Target, a DUF1161 domain-containing protein from Pseudomonadota: MKKVLFAAGLMALAGSTFAAAKDCETLKSEIDAKIQAKGASSYTLEIVDKGSVTDRQVVGTCDGGTKEIVYQRN

Starting binder, an antibody Fv with heavy and light variable domains: VH: QVQLVQSGAEVKKPGASVKVSCKASGYTFTSYAINWVRQAPGQGLEWMGLIIPNNGKTNYAQKLQGRVTMTTDTSTSTAYMELRSLRSDDTAVYYCARQGSDPTFDYWGQGTLVTVSS VL: DIQMTQSPSSLSASVGDRVTITCKASQNLIIGPGWYQQKPGKAPKRLIYSADNLASGVPSRFSGSGSGTEFTLTISNLQPEDFATYYCQQGGSNSSTFGQGTKLEIK

In silico complex, binder last:
């Protein structure tokens, strides 16, 4: 939807600076691909509310910082 | 283009408080967390905490719990960090920084020198 | 928390050199650290995120690598503008932590 970049088209920019922060499902897929490219085979990624899980490593933040993606080795 | 512009330098006495502002422009303020990082003279970077403008939630470094308050005003796209009960070892440059989708900081304010001296 | 230990604390190099700065995490990092450049009187600037992704606008002579607990920043073909202090940083725990910094000076 390119919508009127000419009407609201004072949108800046390349680099997507004015886009909303990345949604969690997109980010999870990117992180999953990165971890698999390193040869990992048995893990789970979970989208959680920020700070709701303290015993796993955070690998990404999304939805304006309100959510995060946590890693668990299976 | 993304900019974070901070308030000017401050000189304080021990026991006082300081409140540093960080005005954001060039992006949707409520879509990114704002982190605060300080640097004492000649020292490294120390994370102080973050605030999520979307919902106002904060997470503070344990060392600073009870002394720091971070807030935002979404109508002016401004983040604030207040540090209370100042001590001489709080003398530092204070930075605000925007957090991207990975847990790193993609844009930084210019820094605010806070000097605490008797 | 996850502690980050940088080495060396300082190094001297000449224009055109290749230099390597190392950062060791106290536990495995799943995604890996960020790397930042800081010049005197200026805010840090992000160079690398997630161990090995080059940030937008950063010259390709900067690269990151490593996994697990050991990570490196490499600067190839060192330029006059690269003399600065470099920091690694992790954000995978509840708080973020930075390495102690590495000062890169011109010989």
């Amino acid at each position: 939807m390119k919508k009127v970049l000419f009407a609201a088209g004072l949108m800046a920019l390349a680099g997507s600076t004015f886009a909303a922060a990345k949604d969690c499902e997109t980010l999870k897929s990117e992180i999953d691909a990165k971890i698999q490219a390193k040869g990992a085979s048995s893990y789970t990624l979970e989208i959680v509310d920020k700070g709701s899980v303290t015993d796993r490593q955070v690998v990404g933040t999304c939805d304006g910082g309100t959510k995060e993606i946590v890693y668990q080795r299976n | 283009q993304v900019q974070l512009v901070q308030s000017g330098a401050e000189v304080k006495k021990p026991g006082a408080s300081v409140k540093v502002s960080c005005k954001a422009s060039g992006y949707t303020f409520t879509s990114y967390a704002i982190n605060w990082v300080r640097q004492a003279p000649g020292q490294g970077l120390e994370w102080m905490g973050l605030i999520i403008p979307n919902n106002g939630k904060t997470n503070y470094a344990q060392k600073l719990q009870g002394r720091v308050t971070m807030t935002t005003d979404t109508s002016t796209s401004t983040a604030y960090m207040e540090l209370r009960s100042l001590r001489s070892d709080d003398t530092a440059v204070y930075y605000c920084a925007r957090q991207g989708s990975d847990p790193t900081f993609d844009y930084w304010g210019q820094g605010t020198l806070v000097t605490v001296s008797s | 928390d996850i502690q980050m230990t940088q080495s060396p604390s300082s190094l001297s190099a000449s224009v055109g050199d290749r230099v390597t700065i190392t950062c060791k995490a106290s536990q495995n990092l799943i995604i890996g650290p960020g790397w930042y450049q800081q010049k005197p009187g200026k805010a840090p600037k992000r160079l690398i995120y997630s161990a090995d992704n080059l940030a937008s606008g950063v010259p390709s002579r900067f690269s990151g690598s490593g996994s697990g607990t050991e990570f490196t920043l490499t600067i190839s073909n060192l330029q006059p503008e690269d003399f600065a202090t470099y920091y690694c940083q992790q954000g995978g725990s509840n708080s973020s932590t930075f390495g102690q910094g590495t000062k890169l000076e011109i010989k």

The site spans a helical face of the target (Leu27, Ile31, Lys34, Ile35, Lys38), a strand running from Gln57 to Cys62, and nearby residues including Lys50, Thr66 and Tyr71. Initially, heavy CDR-H3 meets target Thr61 and Leu27, CDR-H2 lies against Lys50 and Thr66, and the light loops reach Gln57 to Val59 and the helix. Numbering is sequential along each chain, not by an antibody scheme.

Every structure here, and every verdict on whether binding rises, falls or holds, is computed rather than measured. Each trial mutates the incumbent, the best design so far.

Problem: Should I expect heavy Gly100 to Asp, in CDR-H3, to boost binding?

Solution: No, expect little change in predicted binding. The glycine's backbone hydrogen-bonds to target Thr61, whereas aspartate only grazes that residue. That bond appears dispensable, and the starting design remains the incumbent.

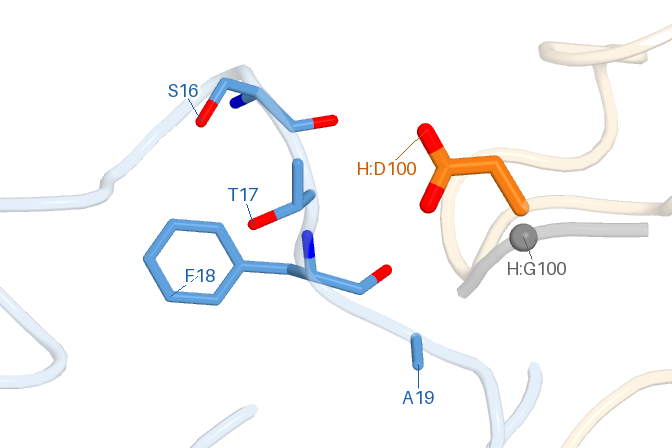
Heavy Gly100 to Asp near target Ser16 to Ala19, with the old side chain gray, the new one orange and target residues blue. Dashes in these pictures mark polar contacts in a single prediction; some don't hold up in repeat predictions, and the text doesn't count them.

Problem: Can you tell me if light Leu29 to Val, in CDR-L1, compromises binding?

Solution: No, predicted binding is intact, although the binder settles differently on the target. Both side chains merely brush target Gln57, so shortening this one probably costs little. The incumbent stays.

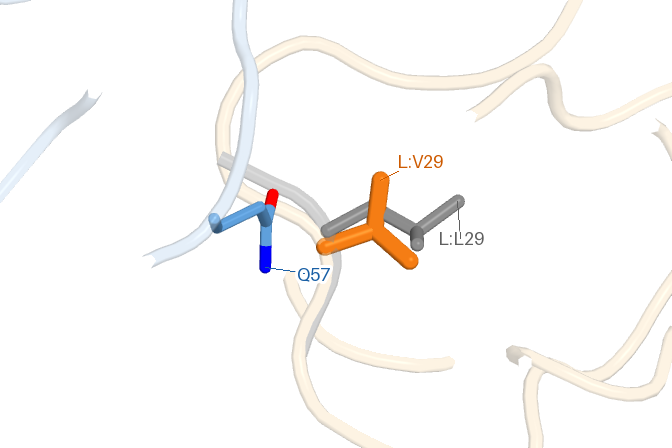
Light Leu29 to Val beside target Gln57.

Problem: Is the light Gly92 to Trp variant, altered in CDR-L3, going to bind the target worse?

Solution: Yes, worse by prediction, and the mutation is dropped. Glycine makes a main-chain hydrogen bond with the backbone of target Val58; with tryptophan, no reliable complex emerges. Such a close approach may leave no room for a bulky ring.

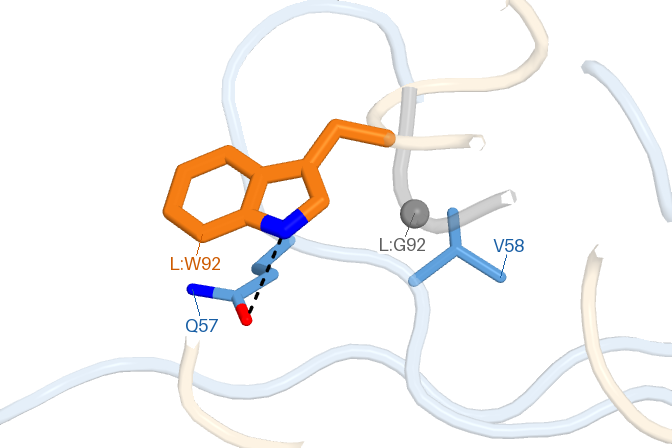
Light Gly92 to Trp with target Gln57 and Val58.

Problem: Is this binder improved by heavy Ser101 to Asn, in CDR-H3?

Solution: It appears so in the model, and Asn101 joins the incumbent. Like serine, asparagine rests against target Leu27 and pairs backbones with Thr61, but its side chain also hydrogen-bonds to the Thr61 backbone. The amide's reach plausibly explains the gain. Elsewhere, light Ile31 gains contact with target Ile35, light Ser50 and Ser93 pick up contacts with target Lys34 and Lys50 respectively, and light Ile30 loses its packing against the strand.

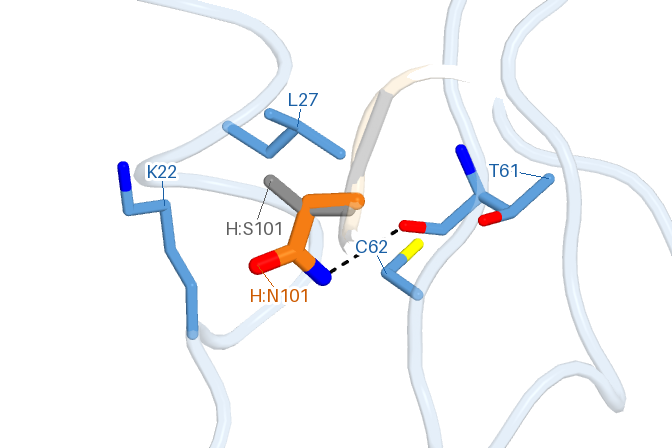
Heavy Ser101 to Asn among target Lys22, Leu27, Thr61 and Cys62.

Problem: Should I expect light Ile30 to Leu, in CDR-L1, to boost binding?

Solution: No, expect a steep decline in predicted binding. Isoleucine nestles against target Ile35 and Tyr71 while its backbone bonds to Gln57; the leucine variant cannot be placed with confidence. Leucine is equally large but branches farther from the backbone, suggesting that shape matters here. Ile30 stays.

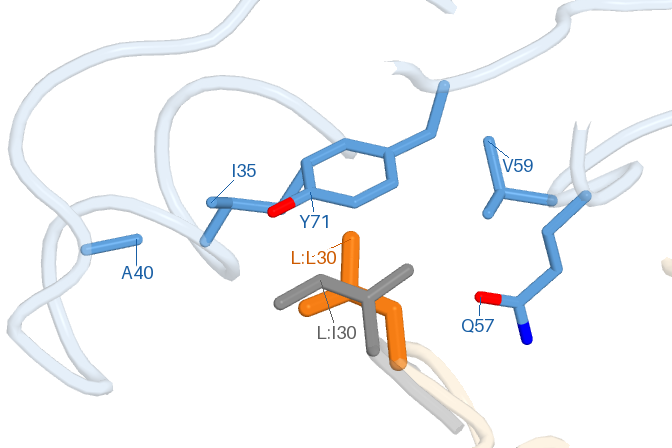
Light Ile30 to Leu with target Ile35, Gln57, Val59 and Tyr71.

Problem: Can you tell me if heavy Asn101 to Asp compromises binding?

Solution: Yes, predicted binding is compromised, so Asn101 stays. Aspartate keeps the backbone pairing with target Thr61 but loses the side-chain bond and the Leu27 contact. A carboxylate cannot donate a hydrogen bond to a backbone carbonyl, and its charge probably suits the neighboring leucine poorly.

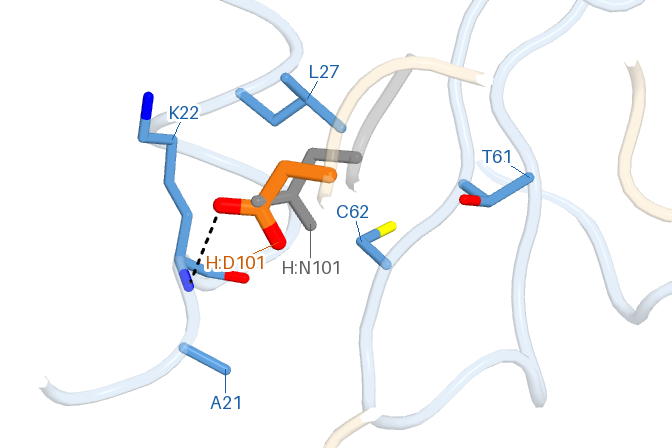
Heavy Asn101 to Asp near target Lys22, Leu27 and Thr61.

Problem: Is the light Ser50 to Asp variant, altered in CDR-L2, going to bind the target worse?

Solution: Yes, it is predicted to be worse and is set aside. Serine lies against target Lys34 and bonds to it through its backbone; aspartate instead forms salt bridges with Lys34 and Lys38. However, light Asn53 loses its bond to Lys34, and light Ile31 loses contact with target Lys34 and Ile35. Exposed salt bridges may not repay that disruption, even with contacts regained along the strand.

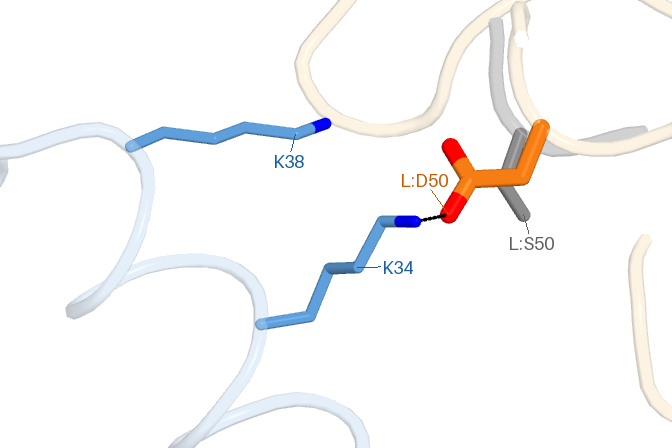
Light Ser50 to Asp facing target Lys34 and Lys38.

Problem: Is this binder improved by heavy Pro103 to Asn, in CDR-H3?

Solution: It appears so, by a large predicted margin, and Asn103 is carried forward. Proline hardly reaches target Val59, whereas asparagine hydrogen-bonds to Thr61. Heavy Gln99 now bonds to Thr61 too, and light Ile30 again lies against Gln57 and Val59, though heavy Gly100 and light Ser93 lose hydrogen bonds. The gain may reflect both the new polar group and a loop freed from proline's constraint.

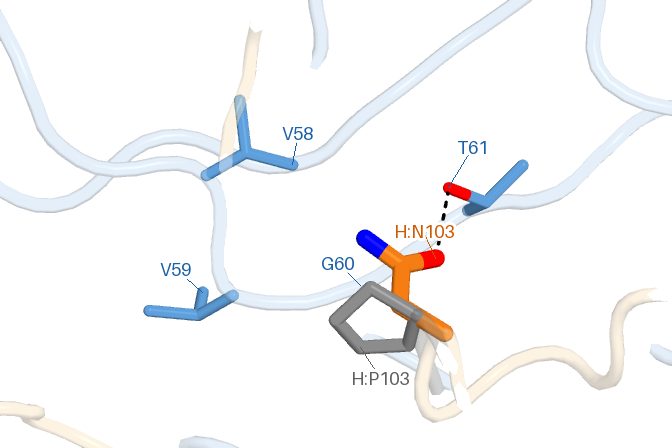
Heavy Pro103 to Asn along target Val58 to Thr61.

Problem: Should I expect light Ile30 to Phe to boost binding?

Solution: No, expect a sharp predicted decline. Isoleucine touches target Ile35, Gln57, Val59 and Tyr71, with backbone bonds to Lys38 and Gln57. Phenylalanine keeps only its packing against Gln57, and the binder is repositioned. The ring is probably too large for this niche, and the incumbent stands.

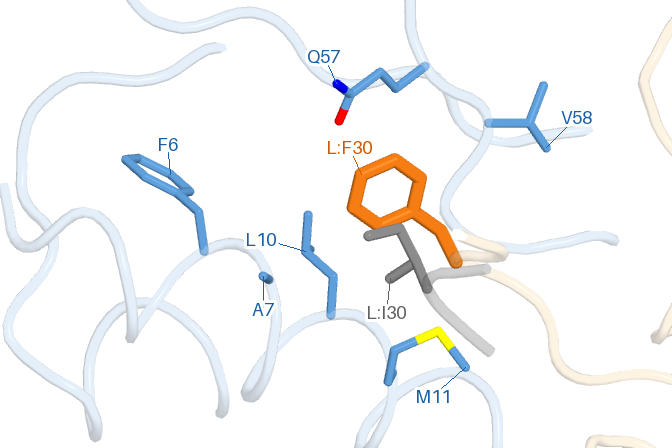
Light Ile30 to Phe, with the old binder laid onto the new pose, near target Phe6, Leu10, Met11, Gln57 and Val58.

Problem: Can you tell me if heavy Asn101 to Thr compromises binding?

Solution: Yes, modelled binding weakens, and threonine is discarded. It preserves the contact with target Leu27 and the backbone pairing with Thr61, but its hydroxyl seems too close to the main chain to replace the amide's bond. Light Ile31 and Ser50 also lose packing against the target helix.

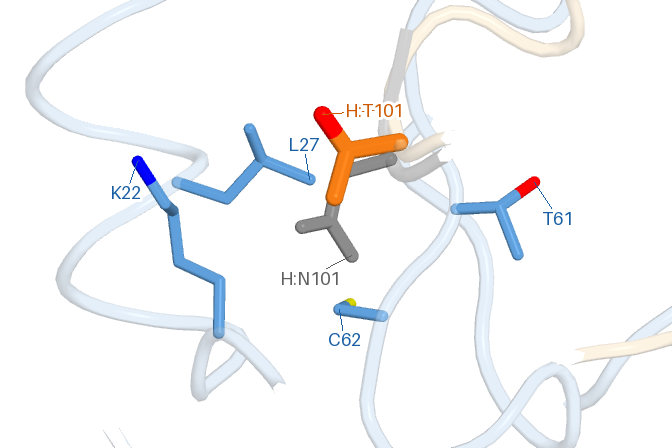
Heavy Asn101 to Thr beside target Leu27, Thr61 and Cys62.

Problem: Is the heavy Asn101 to Ser variant, a return to the original residue, going to bind the target worse?

Solution: Yes, the prediction is worse. Serine keeps the same contacts as threonine and likewise lacks the side-chain bond to target Thr61. Heavy Tyr32 gains target Ala21, while light Ile31 slips away from target Ile31 and Ile35. Asn101 evidently still helps alongside Asn103, and it stays.

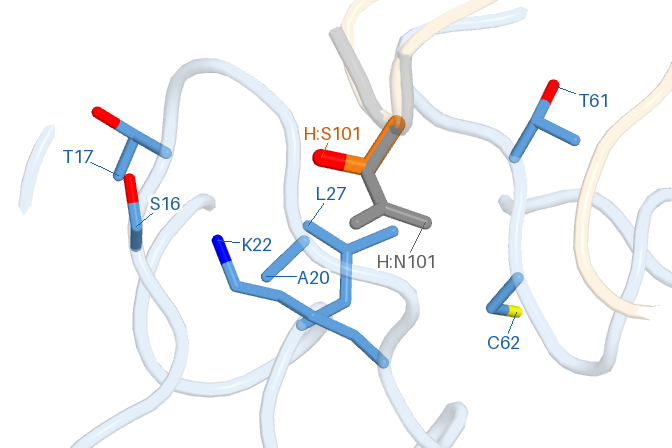
Heavy Asn101 to Ser with target Lys22, Leu27 and Thr61.

Problem: Is this binder improved by heavy Tyr27 to Pro, in CDR-H1?

Solution: It appears not; predicted binding hardly changes, so Tyr27 remains. Tyrosine skims target Phe18, while proline rests on Ala19 and forms a backbone bond with it. Heavy Ser31 and Asn101 also gain contacts between target Ala19 and Lys22. This stretch may be flexible enough that holding it earns little.

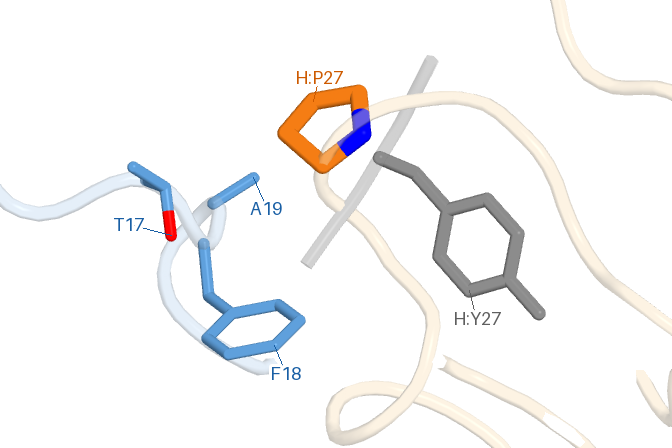
Heavy Tyr27 to Pro near target Thr17, Phe18 and Ala19.

Problem: Should I expect light Ile31 to Leu, in CDR-L1, to boost binding?

Solution: Yes, a boost is predicted, and Leu31 enters the incumbent. Isoleucine contacts target Ile31, Ile35 and Val59, with a backbone bond to Lys38; leucine lies against Lys34 and Val59. Light Ser93 gains hydrogen bonds to target Lys50, Gly51 and Glu68, while light Ile30 loses packing against the strand. The local contacts alone do not explain the gain, which may come from a reseating that benefits CDR-L3.

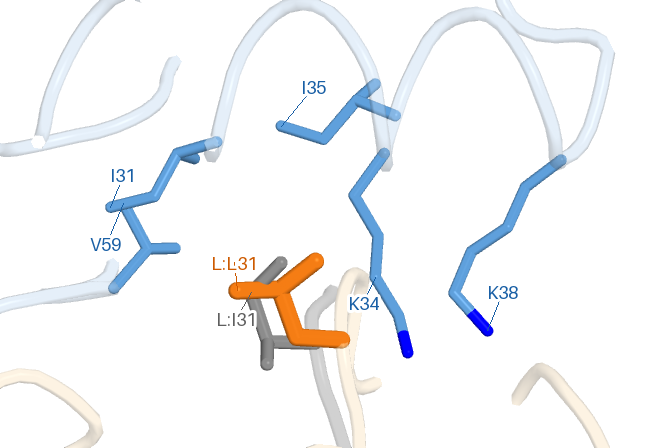
Light Ile31 to Leu among target Ile31, Lys34, Ile35, Lys38 and Val59.

Problem: Can you tell me if heavy Asn103 to Ser compromises binding?

Solution: Yes, computed binding suffers, so Asn103 is kept. Serine scarcely touches target Thr61, losing asparagine's hydrogen bond. Heavy Gln99 loses its bond there too, although heavy Gly100 recovers its own. Simply removing proline therefore seems insufficient; the amide's reach probably matters.

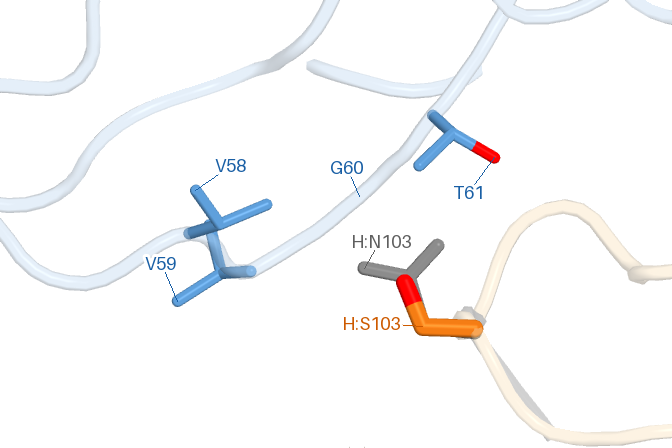
Heavy Asn103 to Ser along target Val58 to Thr61.

Problem: Is the light Ile30 to Val variant going to bind the target worse?

Solution: No, it is predicted to bind about equally, leaving the incumbent in place. Valine retains the contacts with target Ile35 and Tyr71 and the backbone bond to Gln57, and also packs against Gln57 and Val59. Valine and isoleucine both branch at the beta carbon, which may be why they fit where leucine and phenylalanine do not.

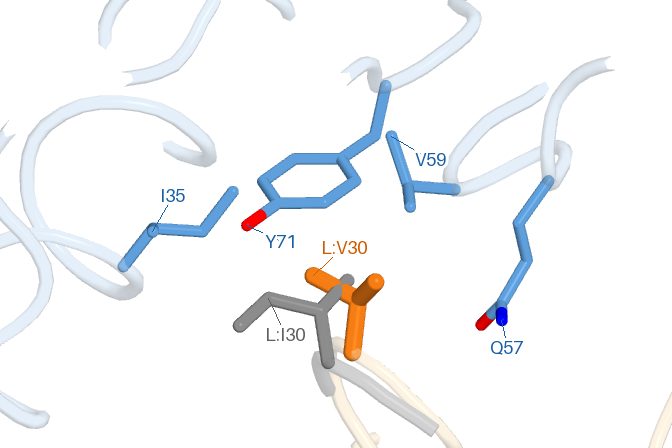
Light Ile30 to Val with target Ile35, Gln57, Val59 and Tyr71.

Problem: Is this binder improved by heavy Thr30 to Asp, in CDR-H1?

Solution: It appears not; the prediction is essentially unchanged, and Thr30 stays. Either residue only skirts target Gly64, so the charge seems to have no partner. Heavy Gln99 loses its bond to target Thr61 without evident cost.

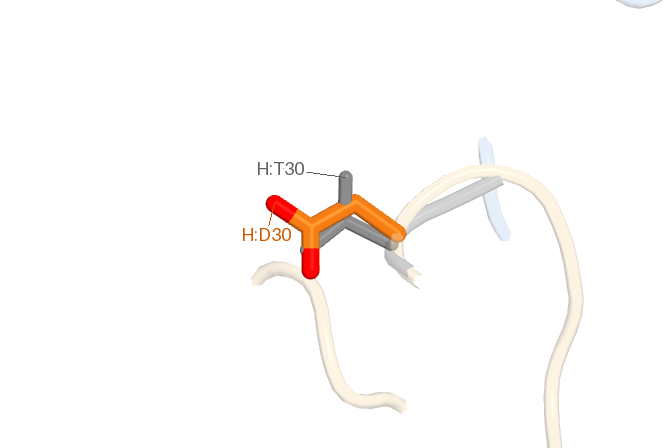
Heavy Thr30 to Asp, with no target residue close enough to be drawn.

Problem: Should I expect heavy Asn101 to Ile to boost binding?

Solution: No, expect a large predicted loss, leaving the incumbent unchanged. Asparagine touches target Leu27 and bonds to Thr61, but isoleucine yields no trustworthy binding arrangement. A hydrophobic group might seem suited to Leu27, yet it cannot supply the amide's bond and may crowd the paired backbones.

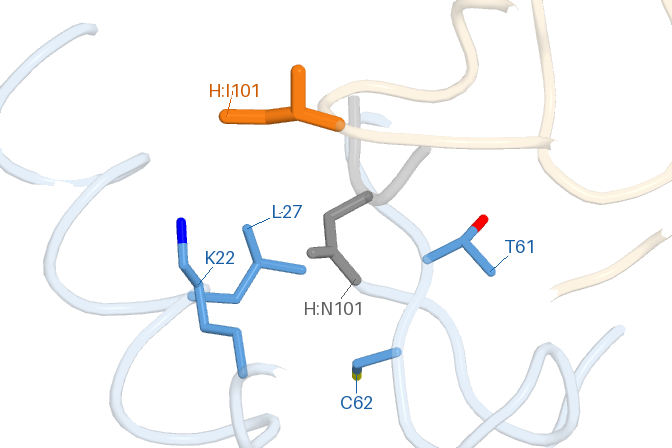
Heavy Asn101 to Ile, with the variant laid onto the earlier design's pose, near target Leu27 and Thr61.

Problem: Can you tell me if heavy Asn101 to Trp compromises binding?

Solution: Yes, severely by prediction, and Asn101 stays. Tryptophan spreads across target Leu27, Ile31 and Lys34 and keeps the backbone pairing with Thr61, but lacks the side-chain bond. Light Leu31 and Ser50 lose interactions with Lys34, suggesting that the ring gains its contacts at the light chain's expense.

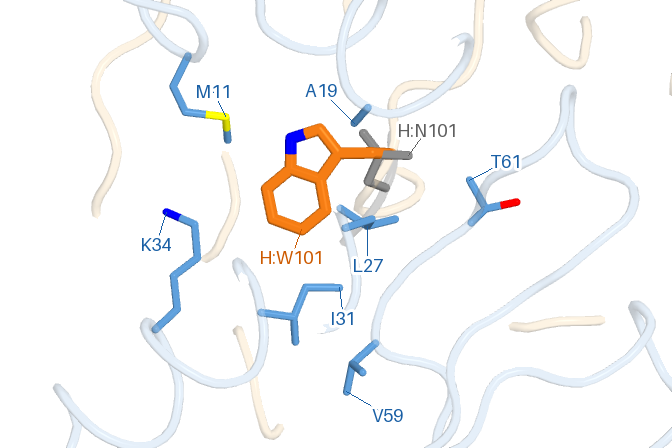
Heavy Asn101 to Trp among target Leu27, Ile31, Lys34, Val59 and Thr61.

The best design carries heavy Ser101 to Asn, heavy Pro103 to Asn and light Ile31 to Leu. Its interface is confidently modelled, and its predicted binding is far better than that of the start.

Final design: VH: QVQLVQSGAEVKKPGASVKVSCKASGYTFTSYAINWVRQAPGQGLEWMGLIIPNNGKTNYAQKLQGRVTMTTDTSTSTAYMELRSLRSDDTAVYYCARQGNDNTFDYWGQGTLVTVSS VL: DIQMTQSPSSLSASVGDRVTITCKASQNLILGPGWYQQKPGKAPKRLIYSADNLASGVPSRFSGSGSGTEFTLTISNLQPEDFATYYCQQGGSNSSTFGQGTKLEIK

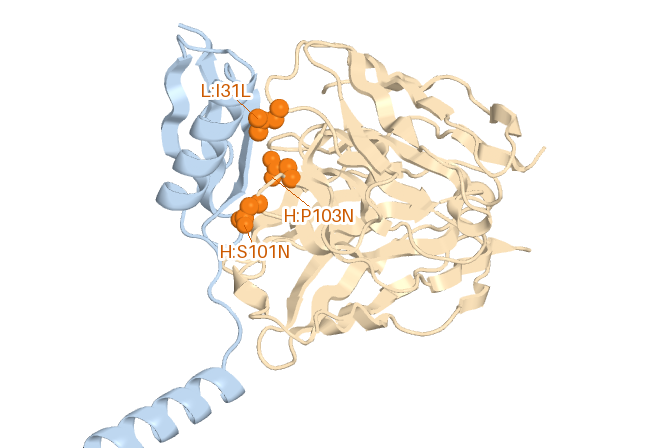
The whole final complex, with the target pale blue, the binder pale orange and the side chains that differ from the start as orange spheres.

The predictions favor a binder that hydrogen-bonds to the target's strand around Thr61 while fitting compact hydrophobic side chains between that strand and the helix. Asparagine is preferred at heavy 101 and 103, apparently because a neutral amide can reach Thr61. Light 30 favors a beta-branched residue, isoleucine or valine, against target Ile35 and Tyr71, while light 31 favors leucine against Lys34 and Val59.

Around this core, light Ser50, Asp52 and Asn53 engage target Lys34, with Asp52 also forming a salt bridge to Lys38. Light Ser93 bonds to target Lys50, Gly51 and Glu68, and heavy CDR-H2 rests against Lys50, Gly65 and Thr66.

The predictions disfavor tryptophan at light 92, leucine or phenylalanine at light 30, aspartate at light 50, serine at heavy 103, and the shorter, acidic or hydrophobic replacements tried at heavy 101. The mutations tried at heavy 27, 30 and 100 and light 29 make little difference. Added contacts seem most useful when they reinforce the core without displacing its neighbors.